# A helical minibinder against a DUF2147 domain

The site on this DUF2147 domain-containing protein from Bacteroidota poses a problem of mixed chemistry. Its strands and loops present isoleucines, leucines and glycines alongside tyrosines, lysines, arginines and an aspartate. A binder has to cover nonpolar surface while leaving the charged groups either water or a suitable partner.

Target sequence: MKKVYLTLILLTITISNVVAQNTPSDKIVGLWMSQEKDGKIEIYKSNNKYFGKLIWGKTMYEADGVTSKKDDKNKDKNLRSRKLKDLIILTDFVYRDGVWDDGEIYDAYSGKTYSCTMKLTNGKLNIRGYIGISLLGRTAIWEKVK

Starting binder sequence: SEEELLRRVRERIELLEELLAELEAKIEEEAGRDPGSPRFAYMLKLRDAIEQVLEIFRDKLANPGEPTSPWAEPVLEDDEATRRFVREIRRVIA

Structure prediction before any mutation:
């Protein structure tokens, strides 16, 4: 029994190395800067879903340059005192066939939430927010932070 | 111009409010016929989309001097996308 167990562990380690190179869903995990250089997000995985939090934004601070603005446009008044810094703005994405789908993007500037998809194209992250059907949408391009 | 944008927004609100009322009537009919259908689910999604667009337009009228969120720009500025959206609504309620 112990010999068979050790053999399976070694085989599992070898298979895991190959599978790790074939886990494309995790390619979006990490730090991303908008192409316009006006926002930085950190994408992470939790419970087999993908999320993103706002690390920095060009308009994230009050006029003093150091005080984080609050989530004061939120429809839920009990959430309005939240800081924008580290706010989770990308939620619940599921990877399917080259697309991170079924997610949402929260726009704290307007307090509105949009349906959202993400795709990688040539190493750049395309985040598309849209309303209902994809016809009414905008795609923002993000670049990996080294 | 800002003045022309606000005029278009008012016109689109009136149109979408009318279409929303028509769609809600169709939703009620479909709820009585086949509420488990993909058609019914799509009608609900479309209703929610109309309501989201109306909220963006109403916010623009209420705050005309405030900067527009990039995520709202397609709704406010892409006339062709908005026309395709209206056409899809009309197709569903026909």
């Amino acid at each position: 029994m112990k010999k068979v167990y050790l053999t399976l562990i070694l085989l599992t380690i070898t298979i895991s190395n190959v599978v790790a190179q074939n886990t494309p869903s995790d390619k979006i995990v990490g730090l991303w800067m908008s192409q316009e250089k006006d926002g930085k997000i950190e994408i992470y995985k939790s419970n087999n879903k993908y999320f993103g939090k706002l690390i920095w934004g060009k308009t994230m601070y009050e006029a003093d340059g150091v005080t984080s603005k609050k989530d004061d446009k939120n429809k839920d008044k009990n959430l309005r005192s939240r800081k924008l810094k580290d706010l989770i703005i990308l939620t619940d994405f599921v990877y399917r066939d080259g697309v991170w789908d079924d997610g949402e993007i929260y726009d704290a500037y307007s307090g509105k939430t949009y349906s959202c998809t993400m795709k990688l194209t040539n190493g750049k992250l395309n985040i598309r927010g849209y309303i209902g059907i994809s016809l009414l949408g905008r795609t923002a391009i993000w670049e990996k932070v080294k | 111009s800002e003045e022309e944008l606000l005029r278009r927004v008012r016109e689109r609100i009136e149109l979408l409010e009318e279409l929303l009322a028509e769609l809600e009537a169709k939703i009620e009919e479909e709820a009585g016929r086949d509420p488990g259908s993909p058609r019914f689910a799509y009608m609900l999604k479309l209703r929610d989309a109309i309501e989201q667009v109306l909220e963006i337009f109403r916010d623009k009228l209420a705050n005309p001097g405030e900067p527009t969120s990039p995520w709202a720009e397609p709704v406010l500025e892409d006339d062709e996308a908005t026309r395709r959206f209206v056409r899809e609504i009309r197709r569903v309620i026909a």

All structures and binding outcomes here are predictions from a computed assessment of the interface, and none is measured. Each trial alters the incumbent, the best design so far, and is judged against it. The binder has 94 residues, so numbers above 100 always belong to the target; lower numbers are the binder's unless stated otherwise.

## The strand face and its borders

Trial 1 puts tyrosine in place of Trp71, in helix 3, and is computed to be unfavorable. The tryptophan lies across the target's strands, against Ile105, Asp107, Tyr114, Gly129 and Arg138. Tyrosine reaches the same residues, but its smaller ring probably covers them less fully. In the preceding loop, the backbone of Pro67 also loses its hydrogen bond to Tyr109.

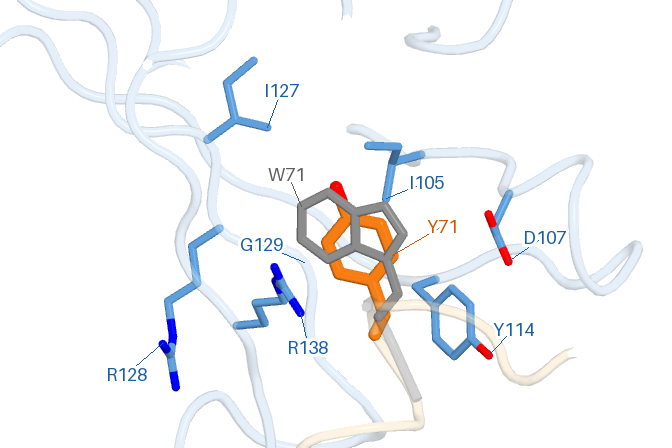
Tyrosine (orange) in place of Trp71 (gray), with target residues in blue, including Ile105, Asp107, Tyr114 and Arg138. The close-ups each come from a single predicted structure, whose polar contacts are dashed; the text counts only contacts that most of the models share.

Trial 2 combines leucine in place of Tyr42, tyrosine in place of Asp59 and aspartate in place of Pro74. The set is computed to be unfavorable. Asp74 gains a salt bridge to Arg138, but position 59 gives up its bridge to Lys112 and position 42 leaves Ile133. The losses on helix 2 plausibly outweigh the new ion pair, although the mutations cannot be judged separately.

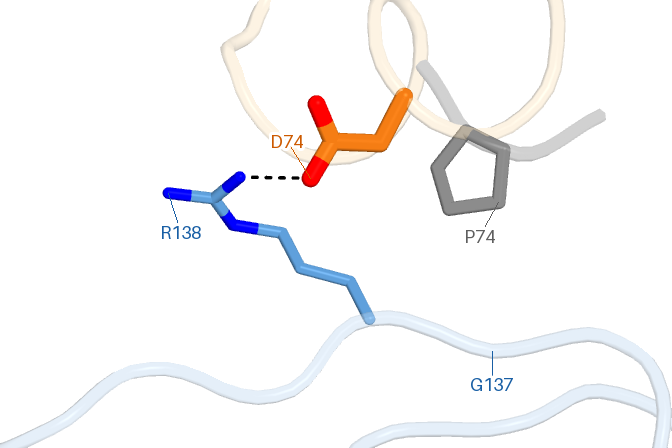
Aspartate in place of Pro74, beside the target's Gly137 and Arg138.

With arginine in place of Lys45, aspartate in place of Ser69 and alanine in place of Val75, trial 3 is computed to be unfavorable. The Ser69 hydroxyl forms a hydrogen bond with Asp107. Aspartate bonds to Ser110 and Tyr114 instead, but brings a negative charge close to that of Asp107. Repulsion is a likely cost, while the other two positions make little contact before or after.

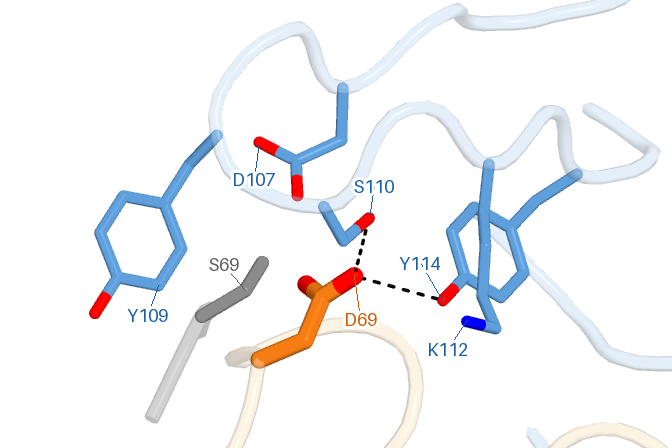
Aspartate in place of Ser69, near the target's Asp107, Tyr109, Ser110 and Tyr114.

Trial 4, isoleucine in place of Ala81 in helix 4, is computed to be about neutral, and the starting design remains the incumbent. Either side chain only grazes Leu135 and Leu136. Elsewhere, contacts with Ile131 and Ile133 pass from some binder residues to others, with gains and losses that appear to cancel.

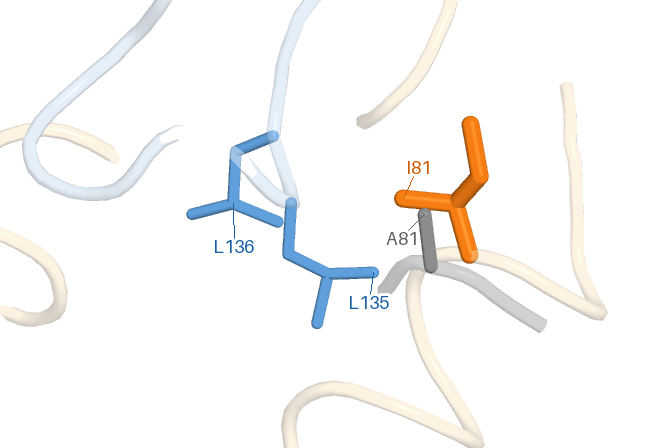
Isoleucine in place of Ala81, with the target's Leu135 and Leu136.

## Around Arg138 and Ile131

Trial 5 introduces aspartate in place of Pro70 and is computed to be favorable, so Asp70 enters the incumbent. Both residues rest against Arg138, and no salt bridge appears, so the contacts do not explain the gain. A carboxylate may simply suit a position at the start of a helix and near a positive charge.

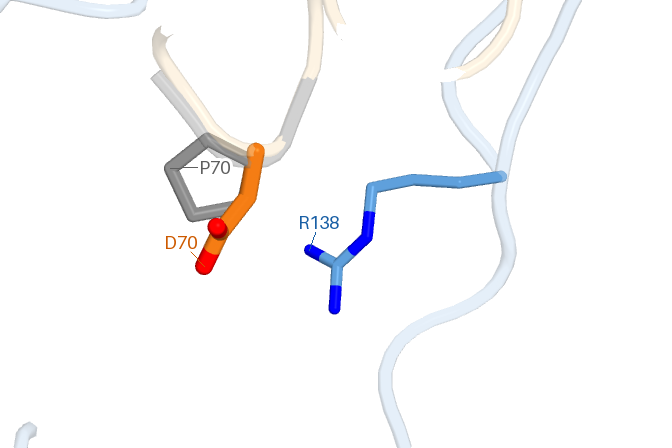
Aspartate in place of Pro70, next to the target's Arg138.

Lysine in place of the binder's Val75, in trial 6, is computed to be unfavorable. The valine sits at the fringe of Ile131 and Leu136, whereas the lysine lies along Arg138 and forms a hydrogen bond between its backbone and that of Gly137. The binder shifts, and Trp71 meets Trp142 while parting from Asp107 and Tyr114. This displacement of the indole may cost more than the new bonding returns.

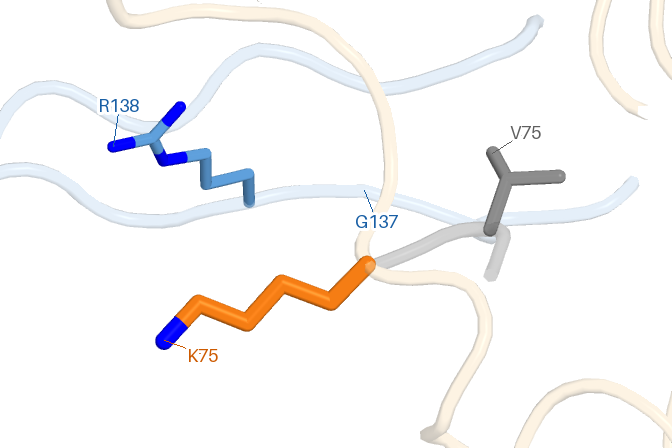
Lysine in place of the binder's Val75, by the target's Gly137 and Arg138, with the old binder superimposed on the new pose.

Trial 7 brings phenylalanine in place of Val53, methionine in place of Phe85 and isoleucine in place of Glu88, and is computed to be strongly unfavorable. In the incumbent, Val53 meets Ile131, Phe85 meets Leu136, and Glu88 has no consistent partner. The variant cannot be placed reliably on the target, so its contacts are unknown. Crowding by a ring at position 53 is one possible cause.

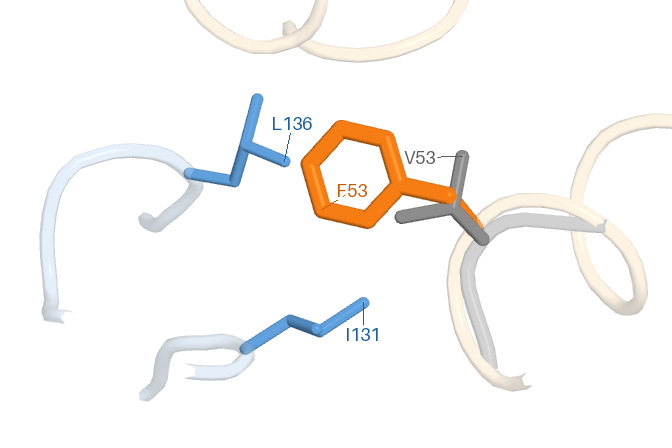
Phenylalanine in place of Val53, near the target's Ile131 and Leu136, with the variant superimposed on the earlier pose.

In trial 8, tyrosine in place of Trp71, now beside Asp70, is computed to be unfavorable. The smaller ring keeps Ile105, Asp107, Tyr114 and Gly129 but falls short of Arg138. Glu73 forms a salt bridge with that arginine, apparently without making up the difference.

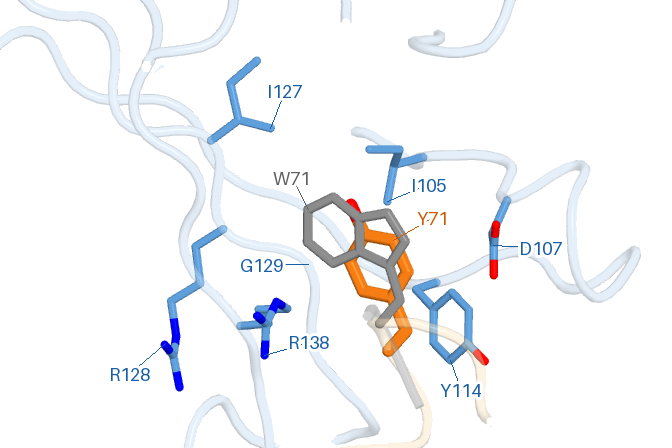
Tyrosine in place of Trp71, among the target's Ile105, Tyr114, Gly129 and Arg138.

## Helix 2, the target's lysines and the neighboring surface

Trial 9 has tyrosine in place of Ile56, glutamate in place of Ala72 and valine in place of Pro74. Together they are computed to be unfavorable. Ile56 lies against Lys112 and Tyr114, whereas the tyrosine only brushes Lys112. Glu72 takes up both partners through a salt bridge and a hydrogen bond, and Val74 adds contact with Leu136. Helix 2 seems to pay for the rearrangement: Tyr42 leaves Ile133, Gln52 moves from Ile131 to Gly132, and Glu55 loses its bridge to the target's Lys75.

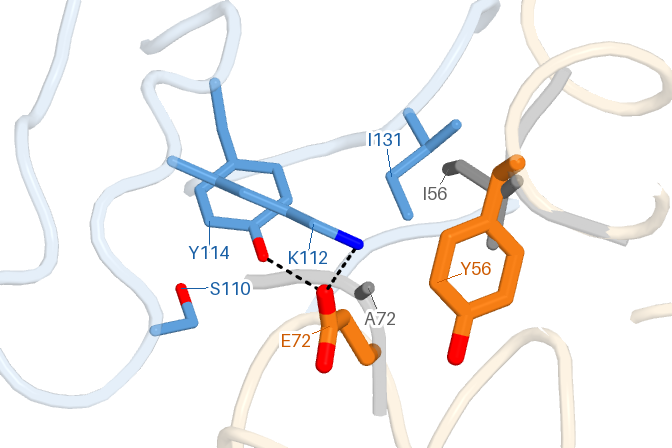
Tyrosine in place of Ile56 and glutamate in place of Ala72, near the target's Lys112 and Tyr114, with the old binder superimposed on the new pose.

Trial 10 has valine in place of Leu46, glutamate in place of Asp59 and serine in place of Thr68. The combination is computed to be favorable, and all three are carried forward. Val46 settles against Ile133, where the leucine has no lasting contact. Glu59 preserves the bridge to Lys112, and position 68 stays at the margin of Tyr109. Val75 now closes onto Ile131 and Leu136, and Ala81 onto Leu136. Better burial of these nonpolar residues is a reasonable explanation, though no single mutation can take the credit.

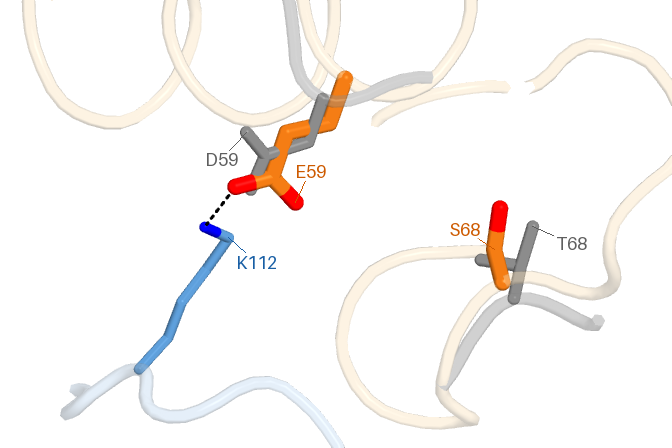
Glutamate in place of Asp59 and serine in place of Thr68, with the target's Lys112.

Trial 11, with aspartate in place of Glu55, aspartate in place of Ser68 and tyrosine in place of Trp71, is computed to be strongly unfavorable. Asp55 still pairs with the target's Lys75 and Lys112, but the shorter chain no longer lies against Lys112. Tyr71 misses Ala140, which the tryptophan now reaches. Asp68 remains peripheral, while its neighbor Ser69 loses the bond to Asp107. Several costs may be adding up.

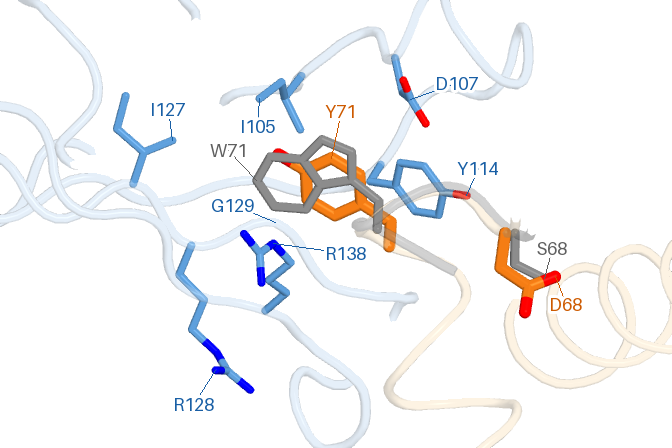
Tyrosine in place of Trp71 and aspartate in place of Ser68, with the target's Ile105, Asp107, Tyr114 and Arg138.

## The nonpolar surface from Ile131 to Ala140

Leucine in place of Val53, the sole mutation in trial 12, is computed to be strongly unfavorable. Valine sits against Ile131, but leucine finds no stable contact with the target, and Phe85 comes away from Ser134. Since both side chains are hydrophobic, the result suggests that this position depends on the compact, beta-branched shape of valine.

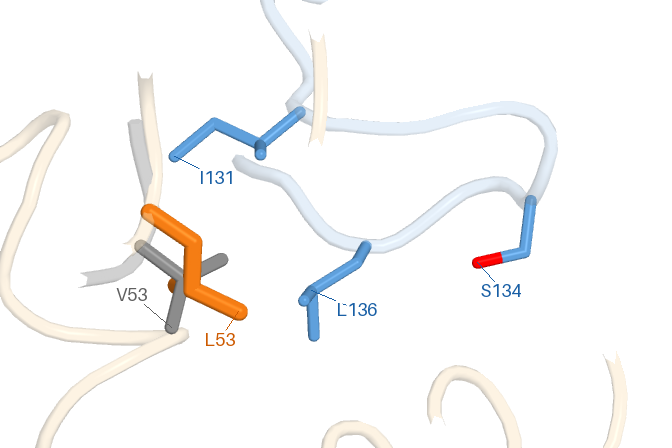
Leucine in place of Val53, near the target's Ile131, Ser134 and Leu136.

Trial 13 puts tyrosine in place of Trp71 by itself and is computed to be strongly unfavorable. The ring loses both Arg138 and Ala140, and more distant contacts lapse, including Val46 with Ile133 and Ala81 with Leu136. The indole thus seems to help seat the whole binder. This mutation alone could account for a penalty as large as that in trial 11.

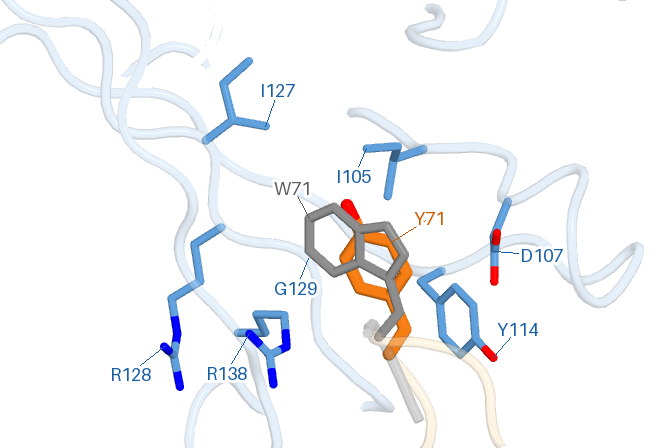
Tyrosine in place of Trp71, facing the target's Ile105, Asp107, Tyr114, Gly129 and Arg138.

In trial 14, isoleucine in place of Ala81 is computed to be strongly unfavorable. Alanine now fits against Leu136, whereas isoleucine only skims it, and Val46 and Val53 separate from Ile133 and Ile131, respectively. The same mutation is neutral in trial 4, where Ala81 is scarcely engaged. A closer interface has presumably used up the room for a larger side chain.

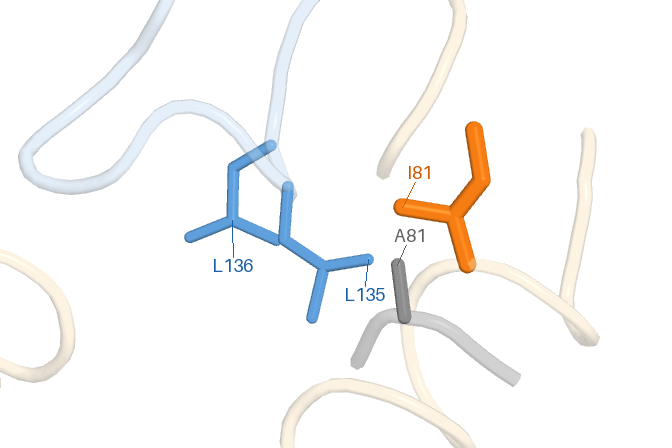
Isoleucine in place of Ala81, opposite the target's Leu135 and Leu136.

## The Arg138 strand and the flanking loops

Tyrosine in place of Asp70, in trial 15, is computed to be favorable and joins the incumbent. Where aspartate merely rests on Arg138, tyrosine adds hydrogen bonds to it through both backbone and side chain, and extends to Ala140. Glu73 also regains its salt bridge to Arg138. An aromatic ring offers a broad surface to an arginine, and may suit this position because Glu73 can supply the countercharge.

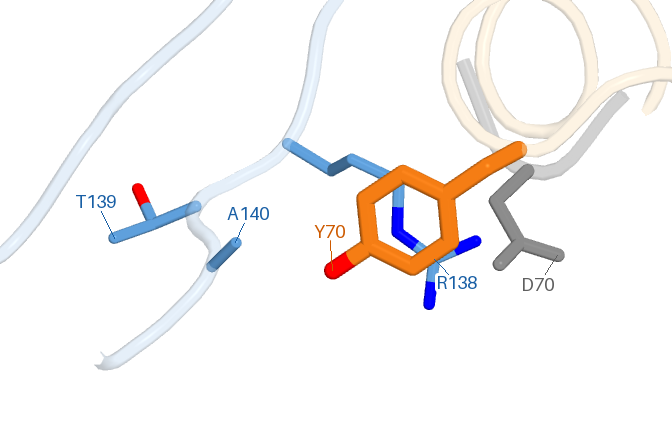
Tyrosine in place of Asp70, with the target's Arg138, Thr139 and Ala140.

Trial 16 combines glutamate in place of Tyr42, aspartate in place of Glu73 and serine in place of Thr82, and is computed to be unfavorable. Glu42 does not reproduce the ring's contact with Ile133, and Asp73, shorter by a methylene, makes no bridge to Arg138. Position 82 loses only a glancing contact with Leu136, while Pro74 lifts from Gly137 and Arg138. Either of the first two mutations is a plausible cause.

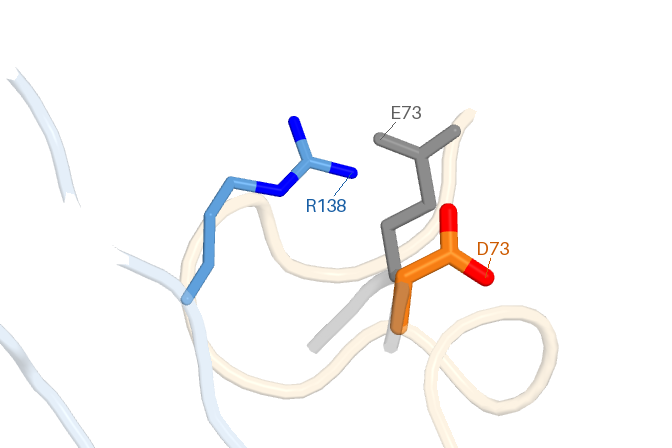
Aspartate in place of Glu73, beside the target's Arg138.

Trial 17, proline in place of Phe85, is computed to be strongly unfavorable. The phenylalanine covers Ile133 and Ser134, whereas proline meets Leu135 and Leu136. Tyr42 and Val46 also leave Ile133, and Glu55 loses the target's Lys75. Proline lacks both an aromatic ring and the amide hydrogen that a helix uses, so it may distort helix 4 as well as removing surface.

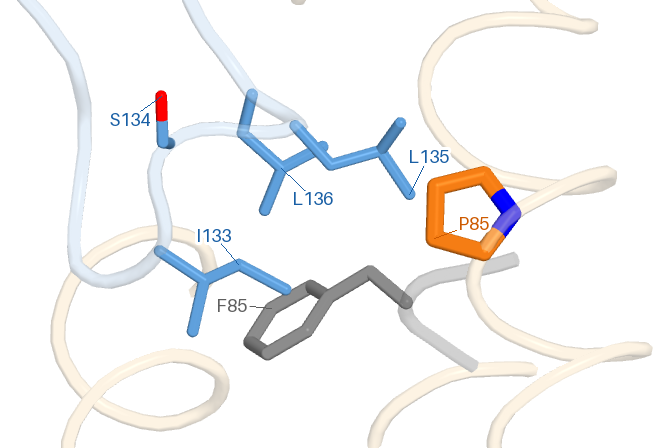
Proline in place of Phe85, along the target's Ile133, Ser134, Leu135 and Leu136.

With arginine in place of Ser69, trial 18 is computed to be unfavorable. Contact with Tyr109 survives, but the hydrogen bond to Asp107 disappears, as does the bond from the Tyr70 backbone to Arg138. Despite its opposite charge, the new arginine forms no salt bridge with Asp107. Taken with trial 3, this suggests that a small neutral donor fits the loop better than a charge of either sign.

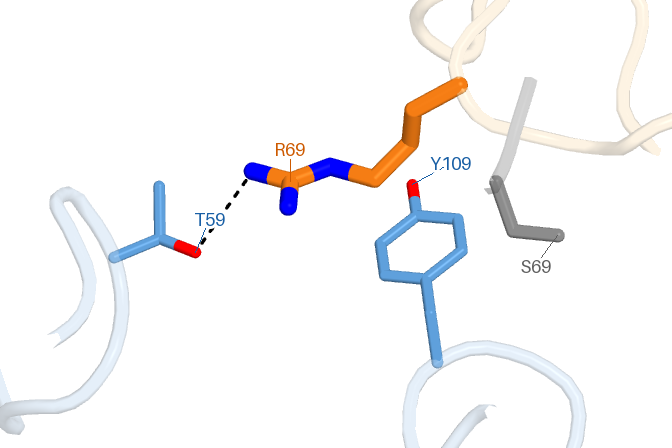
Arginine in place of Ser69, with the target's Thr59 and Tyr109 and the old binder superimposed on the new pose.

Trial 19 sets serine in place of Tyr70 and is computed to be unfavorable. Serine still touches Arg138 and forms a side-chain hydrogen bond to it, but the backbone bond, the contact with Ala140 and the Glu73 salt bridge are gone. A hydroxyl alone appears insufficient without the ring's surface and reach.

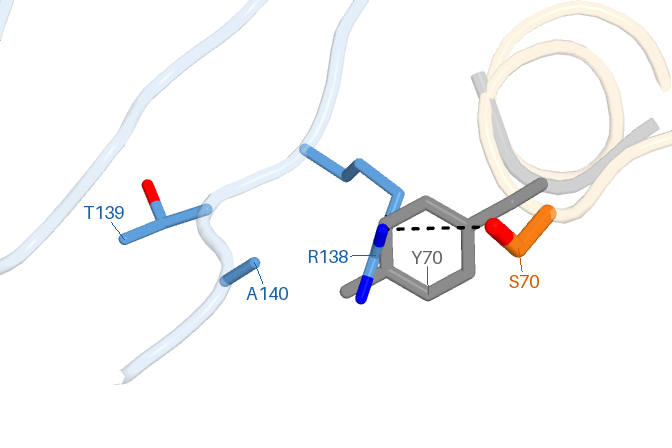
Serine in place of Tyr70, with the target's Arg138, Thr139 and Ala140.

## The interface as a whole

The best design is the incumbent from trial 15, which differs from the start by Val46, Glu59, Ser68 and Tyr70. Its binding is computed to be far more favorable than that of the starting design, and its interface is predicted with confidence.

Final binder sequence: SEEELLRRVRERIELLEELLAELEAKIEEEAGRDPGSPRFAYMLKVRDAIEQVLEIFREKLANPGEPSSYWAEPVLEDDEATRRFVREIRRVIA

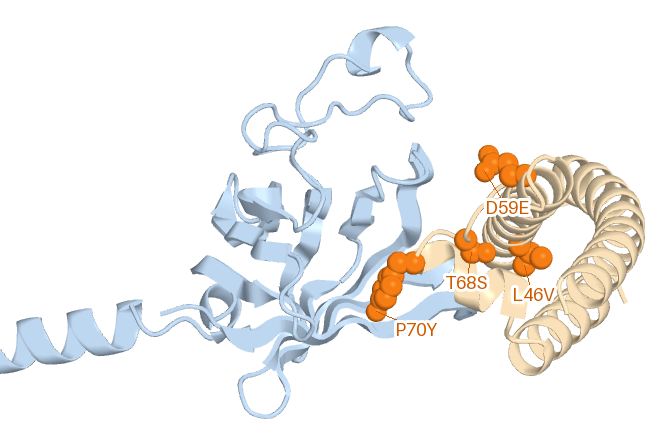
The final complex, with the target in pale blue, the binder in pale orange and the side chains that differ from the start as orange spheres.

On the strand face, the predictions favor two adjacent aromatic residues: tryptophan at position 71, spanning Ile105, Tyr114, Arg138 and Ala140, and tyrosine at 70, against Arg138. Over Ile131, Ile133 and Leu136, the best model places compact nonpolar side chains, Val46, Val53, Val75 and Ala81, with the rings of Tyr42 and Phe85 around Ile133. At the polar margins it has serine at 69 for Asp107, glutamate at 73 for Arg138, and acidic residues at 55 and 59 for the target's Lys75 and Lys112. Single mutations support the choices at 53, 69, 70, 71, 81 and, against drastic replacements only, 75 and 85; the rest are inferred from contacts and combined mutations.

The predictions weigh against a smaller side chain than tyrosine at 70 or tryptophan at 71, a charge at 69, lysine at 75 and proline at 85. They also disfavor extra bulk at 53 and, once the interface has closed around it, at 81. Several unfavorable variants gain a salt bridge or hydrogen bond, so the predictions favor new polar contacts only where the existing nonpolar fit survives.